# A minibinder against a DUF1810 domain-containing protein

The binder covered a patch of helices and loops on its target, a DUF1810 domain-containing protein. A histidine and a tryptophan lay near the middle of this surface, with threonines, prolines and other aromatic and aliphatic side chains around them. The binder, an 81-residue miniprotein, met the patch mainly through its β-strands.

Target sequence: MVSTSDPFDLQRFVDAQDPVYDTVIAELRAGRKRTHWIWFIFPQLRGLGRSPTAQHYGIASREEAVAYLAHDVLGPRLRECTRLVLAIEGRSIGEAFGSPDDLKLRSSMTLFARCADDNADFLAVLDKFYGGEPDPATVSRL

Starting binder sequence: MTEEDLKLPAVIKGGITVHKIPSLPGVMAKVKKKEEIVKFAKENGIEVEVYKDGDRYNVEAEAKSPKLALKVIEIMEKNMN

Modelled complex:
């Protein structure tokens, strides 16, 4: 259900993250993603993935991404997770995230780099792991 | 993993991820062997995606019910090692 206090239903992300967030952090600190959480930890624009899961956790608009970043829980979690990605050493992002989650991460960092006022960490991930190249599919849809 | 775990919006247990969207479970695991999972999914009309990841496979199954999700989980557990 979508309400006027949560017009984008961002609660769907909180609900998915809360039971598993400690596991996500542990895997990121270890520098290797081992379980499946990409969609609701590093969301991407809706339309890039075809599965019902990808559609459900897809960010529908720039306005939703801005609201996500401003959210008291989701914004800080995204920035914490992004900083942990930046801390990964000795592995390519493909080794750390696997296929296709390395591509989903790129899409997510591109989205939030384009929507955040303070976007330094999102850009740094793109620089470190993707040669500074944003996801063109995300750019063309914003 | 139990029926009670499937009441949560998401759960990660024993290397298997389950989440609900909006009302039906998606089940994901990294497995050594994918063939039994793919066969079960085909026989039961379960949409499945498989991504090779080194010597293992990331398998994503969109179970049509909690009962089918539990069966997929059981098969994934048999094929993780």
């Amino acid at each position: 259900m979508v309400s006027t206090s949560d017009p984008f239903d961002l609660q769907r992300f909180v609900d998915a993250q809360d039971p598993v967030y400690d596991t996500v952090i542990a895997e990121l600190r270890a520098g290797r993603k081992r379980t499946h959480w990409i969609w609701f930890i590093f969301p991407q624009l809706r339309g890039l993935g075809r599965s019902p899961t990808a559609q459900h956790y897809g960010i529908a608009s720039r306005e939703e991404a801005v609201a996500y970043l401003a959210h008291d829980v989701l914004g800080p979690r995204l920035r914490e997770c992004t900083r942990l990605v930046l801390a990964i050493e000795g592995r390519s992002i493909g080794e750390a995230f696997g296929s296709p989650d390395d591509l989903k991460l790129r899409s997510s960092m591109t989205l939030f780099a384009r929507c955040a006022d303070d976007n330094a960490d999102f850009l740094a991930v793109l620089d470190k792991f993707y040669g500074g190249e944003p996801d063109p599919a995300t750019v063309s849809r914003l | 993993m139990t029926e009670e775990d499937l009441k949560l919006p998401a759960v990660i247990k024993g290397g298997i991820t389950v989440h609900k969207i909006p009302s039906l479970p998606g089940v994901m695991a990294k497995v050594k062997k994918k063939e039994e999972i793919v066969k079960f999914a085909k026989e039961n009309g379960i949409e499945v995606e498989v991504y090779k990841d080194g010597d293992r496979y990331n398998v994503e199954a969109e179970a049509k019910s909690p009962k089918l999700a539990l069966k997929v989980i059981e098969i994934m557990e048999k094929n993780m090692n």

All structures and binding changes here came from a model's prediction and assessment of each variant's interface, and none was measured. Each design was made from the best sequence up to that point, called the parent sequence.

## Around target T35, H36 and W39

The first mutation, A29->E, replaced a strand 3 alanine that only grazed target H36. The design was a much poorer predicted binder, and the model could not place it on the target with confidence. So light a contact hardly explained the loss, although a long, charged side chain may have disturbed the binder's own packing.

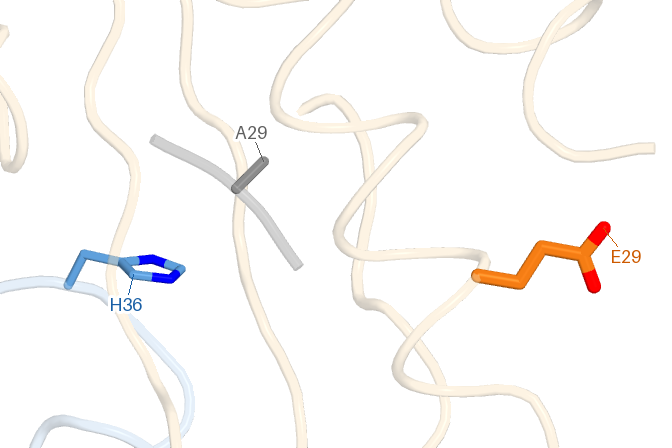
Binder A29->E near target H36, laid onto the parent's pose, with the old side chain in gray, the new one in orange and the target's residues in blue. The close-ups each come from a single predicted structure, whose polar contacts are dashed; only those that persist from model to model count as bonds in the text.

On strand 1, binder I12 rested against target V20, T23 and T35, and I12->A cut it back to a methyl group. The calculation disfavored this design. No reliable binding arrangement emerged, probably because alanine could not span the nonpolar surface offered by the valine and the threonine methyls.

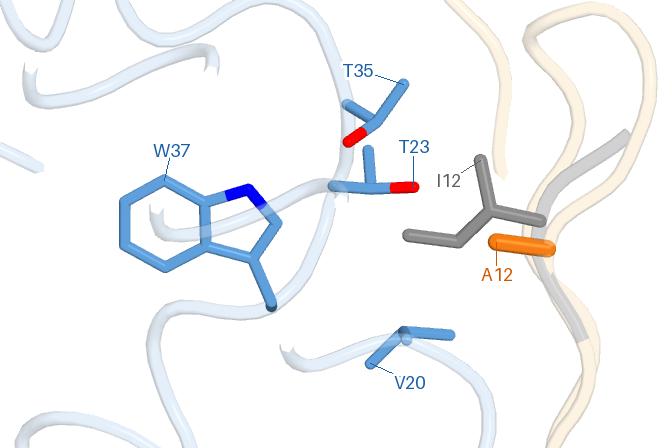
Binder I12->A with target V20, T23, T35 and W37.

E60->Q removed the charge from a strand 5 glutamate that lay against target W39. Predicted binding was about the same, and the parent sequence was kept. Glutamine made the same contact, which suggested that the negative charge mattered little there.

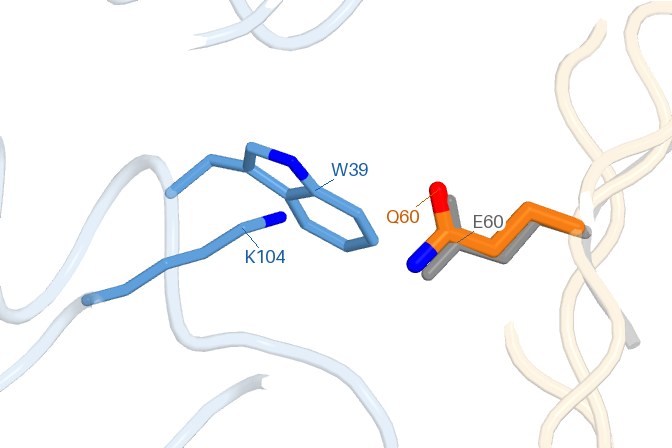
Binder E60->Q with target W39 and K104.

I12->V/A29->M/E60->F altered the binder's contact with target V20, T23 and T35, its light touch on target H36 and its contact with target W39, respectively. The result was a poorer predicted binder with no dependable placement. Valine may have been too short or methionine too bulky, but their effects could not be separated from that of the phenylalanine.

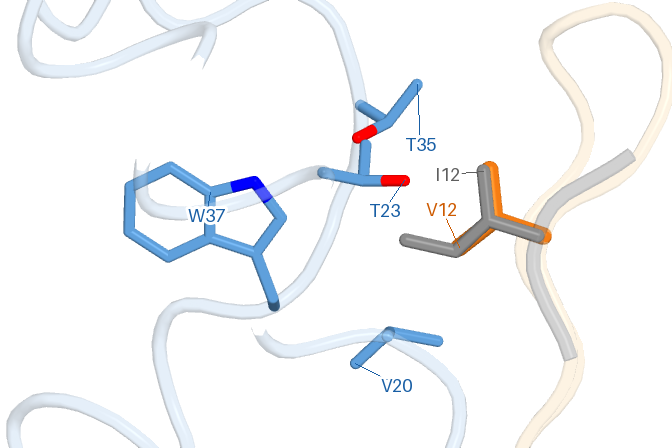
Binder I12->V with target V20, T23, T35 and W37.

With I12->T, a smaller, polar, still β-branched residue replaced the isoleucine facing target V20, T23 and T35. This was disfavored by the calculation, and the docking became uncertain. Threonine generally suits a strand, so the likelier cause was the loss of hydrophobic bulk.

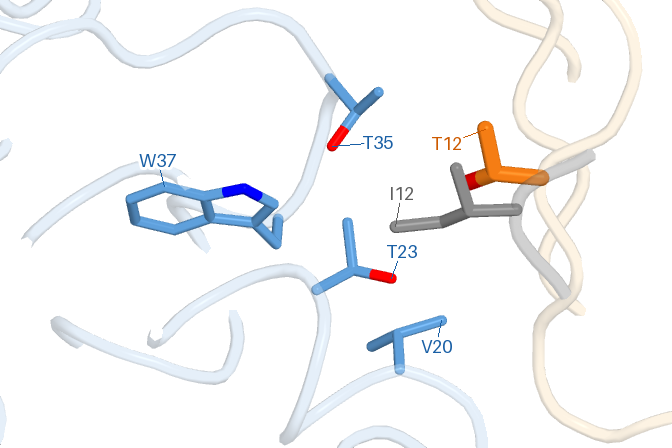
Binder I12->T with target V20, T23, T35 and W37.

A10->Y/G15->H/Y51->I changed widely spaced binder positions. A10 on strand 1 had sat against target A16, G15 in a loop had brushed target T35, and Y51 on strand 4 had leaned on target P100. The calculation strongly disfavored the combination and found no convincing complex. Crowding where small residues had been, or loss of the ring against the proline, could each have contributed.

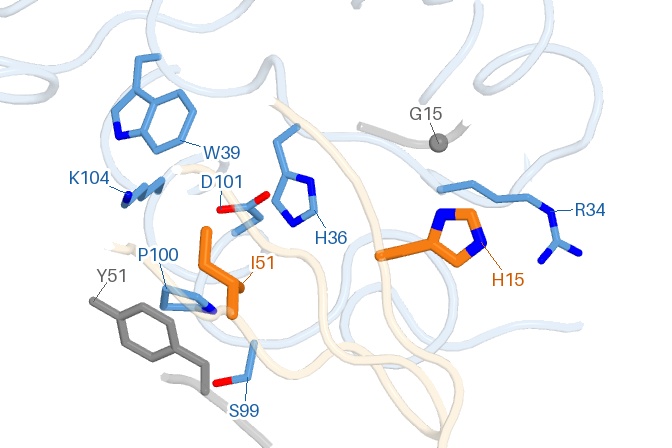
Binder Y51->I and G15->H, laid onto the parent's pose, with target residues including R34, H36, W39 and P100.

I12->S put a small hydroxyl side chain where the isoleucine had met target V20, T23 and T35. It gave a poorer predicted binder whose position was unresolved. Alanine, threonine and serine had now each fallen short alone, suggesting that this patch needed a sizeable hydrophobic partner. The starting binder remained the parent sequence.

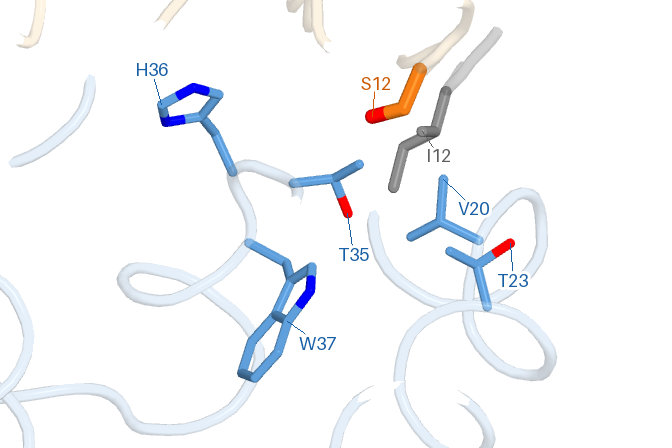
Binder I12->S with target V20, T23, T35, H36 and W37.

## Strands 3 and 4 near target S51 to T53

G26->A added a methyl group at a strand 3 position that had no consistent contact with the target. This design was a much better predicted binder and became the parent sequence. Binder A26 only skimmed target T53, while elsewhere binder D53 gained a hydrogen bond to the backbone of target S99. The direct contact seemed too slight for so large an effect. Replacing a flexible glycine may instead have steadied the strand and helped seat the sheet.

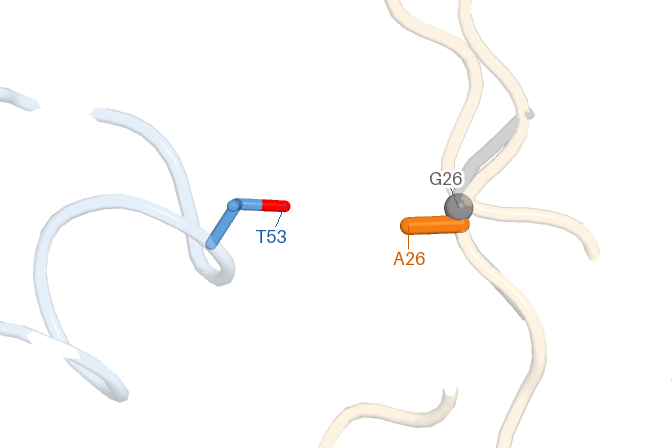
Binder G26->A with target T53.

Next came M28->F/E49->D/Y51->L. Binder M28 on strand 3 had pressed against target H36 and W39, while E49 and Y51 on strand 4 had met target S51 and P100, respectively. The design was disfavored by the calculation. Binder F28 and L51 kept the same partners, but D49 had no stable contact. Binder D53 also lost its contact with target G98, and both it and binder N58 lost their hydrogen bonds to the backbone of target S99. Together, the mutations may have shifted the sheet away from that loop.

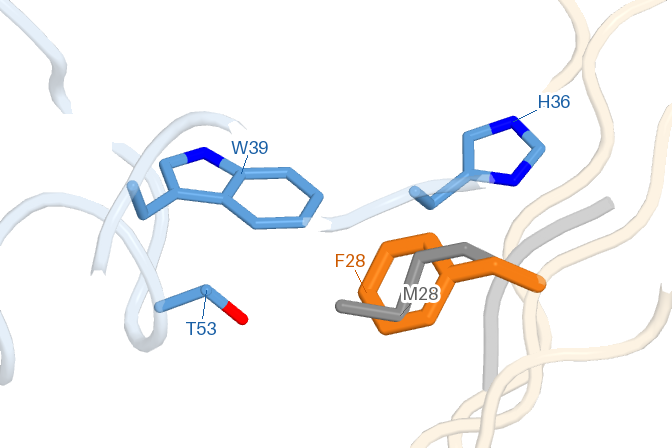
Binder M28->F with target H36, W39 and T53.

E49->D was then made alone, shortening the side chain that reached target S51 while keeping its charge. The outcome was a poorer predicted binder. Aspartate scarcely reached the serine, so length appeared to matter here. This mutation could have accounted for some of the preceding loss, though that did not show the other two to be harmless.

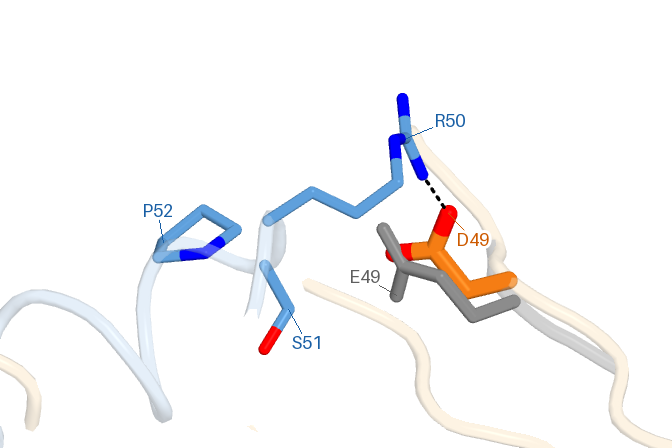
Binder E49->D with target R50, S51 and P52.

## Strand 2 and the target's aromatic residues

Binder T17 on strand 2 lay against target H36 and hydrogen-bonded to its backbone. The mutation T17->D was strongly disfavored by the calculation, leaving no trustworthy model of the complex. Aspartate lacks threonine's hydroxyl donor and is less suited to strands, and placing its charge against the target backbone was probably costly.

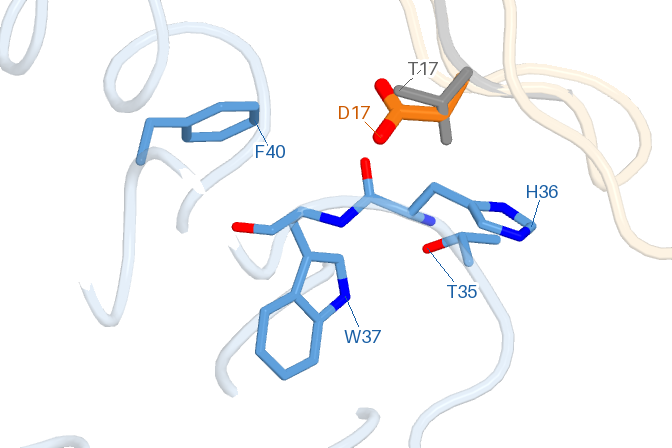
Binder T17->D, laid onto the parent's pose, with target T35, H36, W37 and F40.

P9->F/T17->Y/M28->Y put aromatic rings in place of the loop proline touching target D15, the threonine bonded to target H36 and the methionine against target H36 and W39. This was a much poorer predicted binder, and its orientation was uncertain. Loss of the threonine's hydrogen bond and crowding around target H36 were plausible causes, but no mutation was isolated.

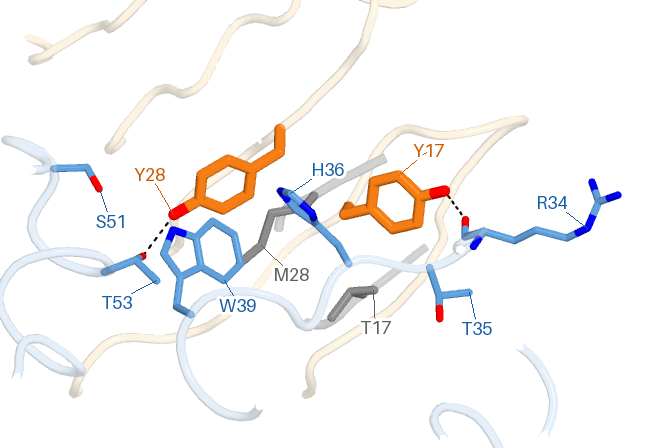
Binder M28->Y and T17->Y with target residues including T35, H36, W39 and T53.

In the parent sequence, binder H19 on strand 2 contacted target T53 and Y57 and hydrogen-bonded to the latter. H19->S/K30->D/E47->F changed it along with binder K30 on strand 3 and E47 in a loop, which lightly touched target H36 and P52, respectively. The calculation disfavored the design by a wide margin and could not settle on a placement. Serine may have left a gap, although the charge reversal or the new phenylalanine could also have been responsible.

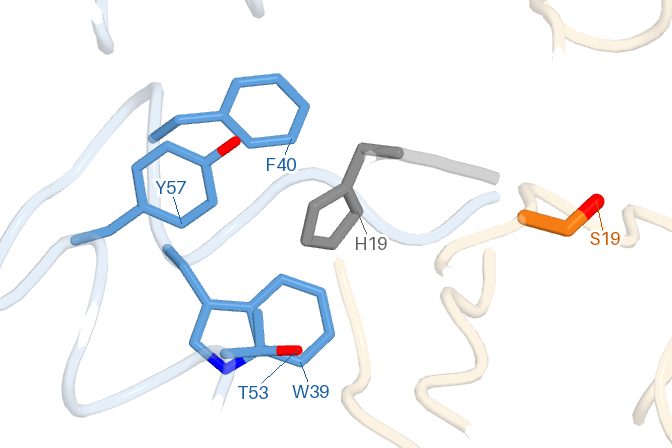
Binder H19->S, laid onto the parent's pose, with target W39, F40, T53 and Y57.

H19->M exchanged the histidine beside target T53 and Y57 for a flexible, nonpolar residue. The calculation rated it about level with the parent sequence, which was retained. Methionine lay against target W39 and F40 instead, so new hydrophobic packing may have roughly offset the lost histidine contacts.

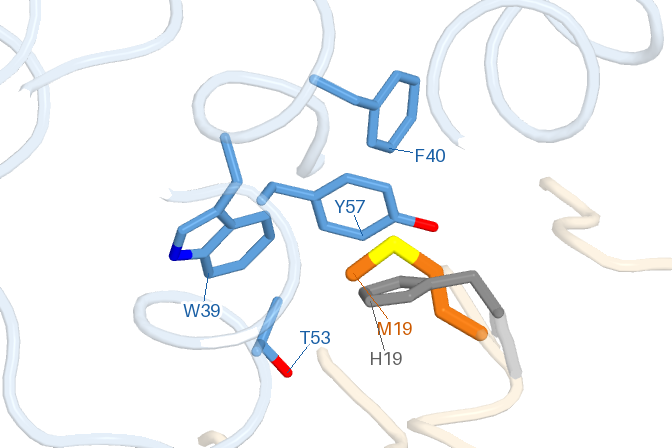
Binder H19->M with target W39, F40, T53 and Y57.

T17->L/H19->D/I21->Y rewrote the target-facing side of strand 2. Binder T17 had bonded to target H36, binder H19 had met target T53 and Y57, and binder I21 sat where it had originally contacted target P52, T53, H56 and Y57. A much poorer predicted binder resulted, with no credible docking. A missing hydroxyl, a charge near aromatic rings and an oversized residue at position 21 were all possible reasons.

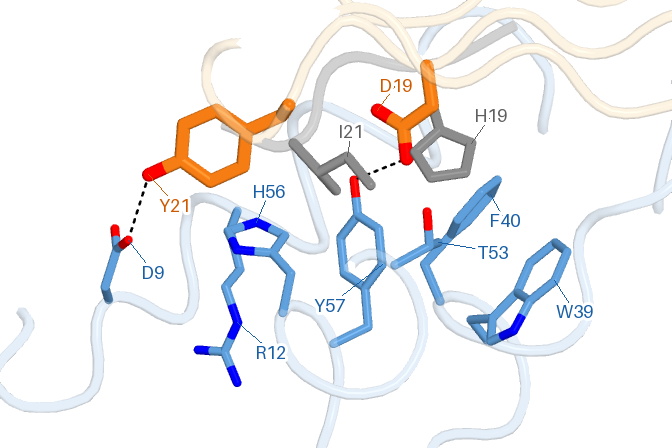
Binder I21->Y and H19->D with target residues including W39, F40, T53, H56 and Y57.

H19->L replaced the same histidine, with its contact to target T53 and hydrogen bond to target Y57, by a branched aliphatic residue. The calculation strongly favored it, and it joined G26->A in the parent sequence. Leucine nestled against target W39 and F40, whose rings suit a nonpolar partner. Methionine had reached the same residues without a gain, so the contacts alone did not explain the difference. Leucine may have fitted more snugly, with less flexibility to lose on binding.

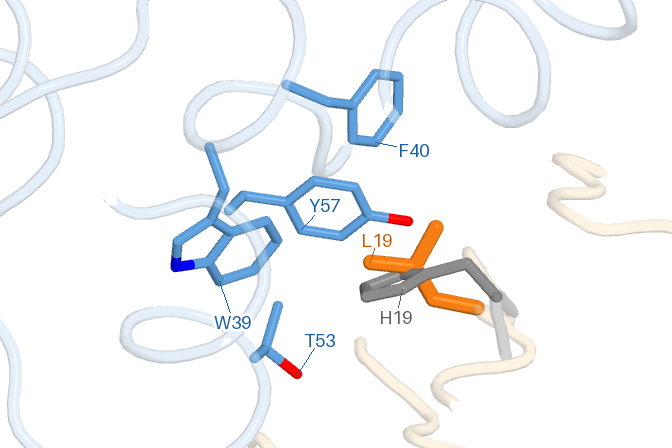
Binder H19->L with target W39, F40, T53 and Y57.

## Strand 5 and the interface rim

In V11->I/P25->H/E60->Y, binder V11 on strand 1 had only brushed target V20, P25 on strand 3 had no lasting target contact, and E60 on strand 5 had lain against target W39. The design was a better predicted binder, and all three mutations were carried forward. Binder I11 and H25 were no more engaged than their predecessors, whereas Y60 reached target H36 and P100 as well as W39. Binder L24 also gained contact with target P52. The broad tyrosine ring was the most evident explanation, but it was not tested alone, and removing the proline could have let the neighboring backbone adjust.

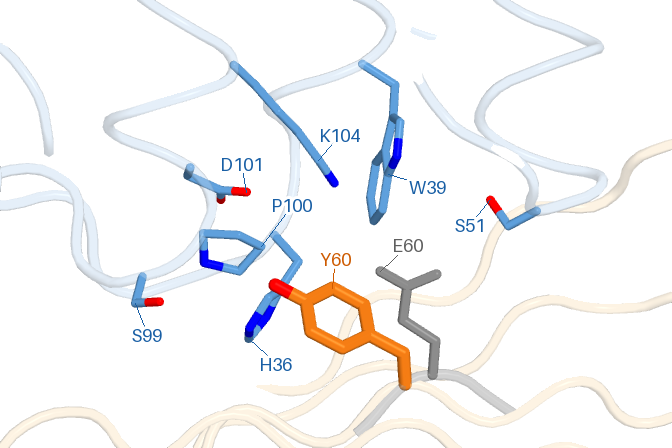
Binder E60->Y with target residues including H36, W39, S99 and P100.

P9->I/I11->V/E62->D replaced the loop proline against target D15, restored valine near target V20 and shortened the strand 5 glutamate resting on target P52. Predicted binding was essentially unchanged, so the parent sequence stood. Binder I9 touched target A16 as well as D15, binder V11 stayed marginal, and binder D62 scarcely reached target P52. These positions may have been tolerant, or a small gain and loss may have cancelled.

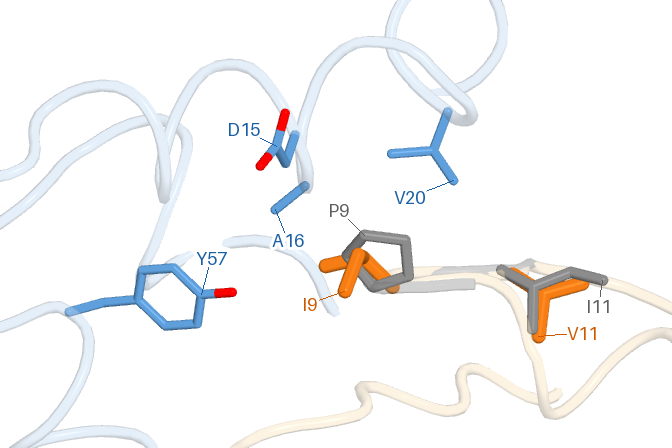
Binder P9->I and I11->V with target D15, A16, V20 and Y57.

A26->S added a hydroxyl to the strand 3 alanine that skimmed target T53. The design was neither favored nor disfavored by the calculation, and alanine was kept. Serine formed a hydrogen bond to target T53, which perhaps only repaid the cost of taking the hydroxyls out of water. The tie fitted the idea that replacing glycine had mattered more than the direct contact.

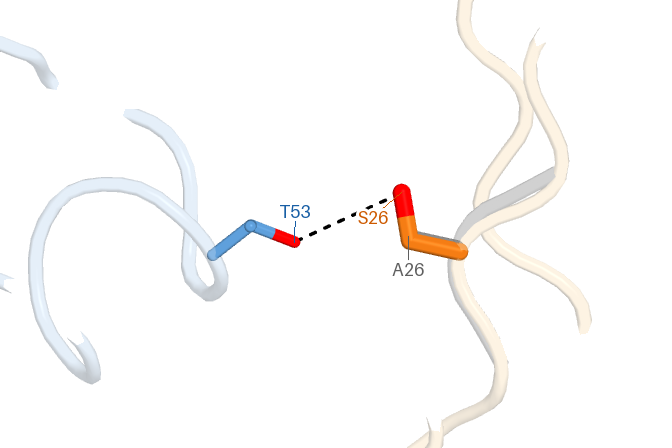
Binder A26->S with target T53.

## The interface as a whole

The best design carried V11->I/H19->L/P25->H/G26->A/E60->Y. It was a much better predicted binder than the starting sequence, and its interface was modelled with confidence.

Final binder sequence: MTEEDLKLPAIIKGGITVLKIPSLHAVMAKVKKKEEIVKFAKENGIEVEVYKDGDRYNVYAEAKSPKLALKVIEIMEKNMN

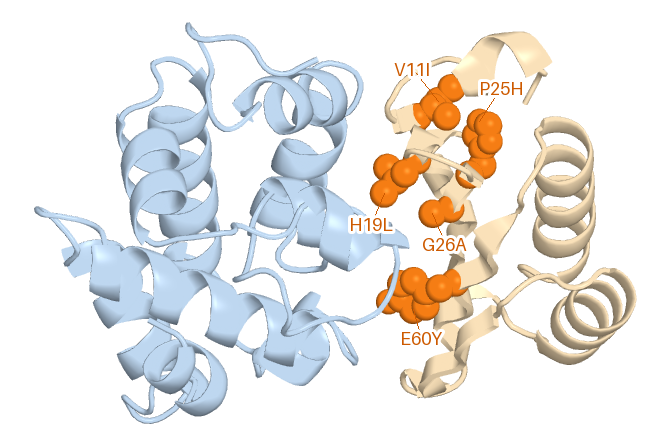
The final complex, with the target in pale blue, the binder in pale orange and the side chains that differ from the start as orange spheres.

The predictions favored a sheet that covered the target's central rings with well-fitted, largely nonpolar side chains. Leucine at binder position 19 met target W39 and F40, and methionine at 28 met target H36 and W39. Tyrosine at 60, favored as part of a combination, spanned target H36, W39 and P100. Polar anchors lay alongside, with binder T17 bonded to the backbone of target H36, and binder N58, which was never mutated, bonded to target H36 and the backbone of target S99.

Around this center, the favored designs kept isoleucine at binder position 12 against target V20, T23 and T35, isoleucine at 21 against target P52, T53 and H56, and tyrosine at 51 against target P100. The last two were changed only in combinations. The calculation preferred alanine or serine to glycine at binder position 26, and glutamate to aspartate at 49.

The changes to avoid, by these predictions, were small or polar residues at binder position 12 and acidic ones at 17 or 29. Every design that replaced binder T17 was strongly disfavored. An extra hydrogen bond did not by itself improve predicted binding, and the largest gains came from replacing a strand glycine and setting a leucine against the target's aromatic rings.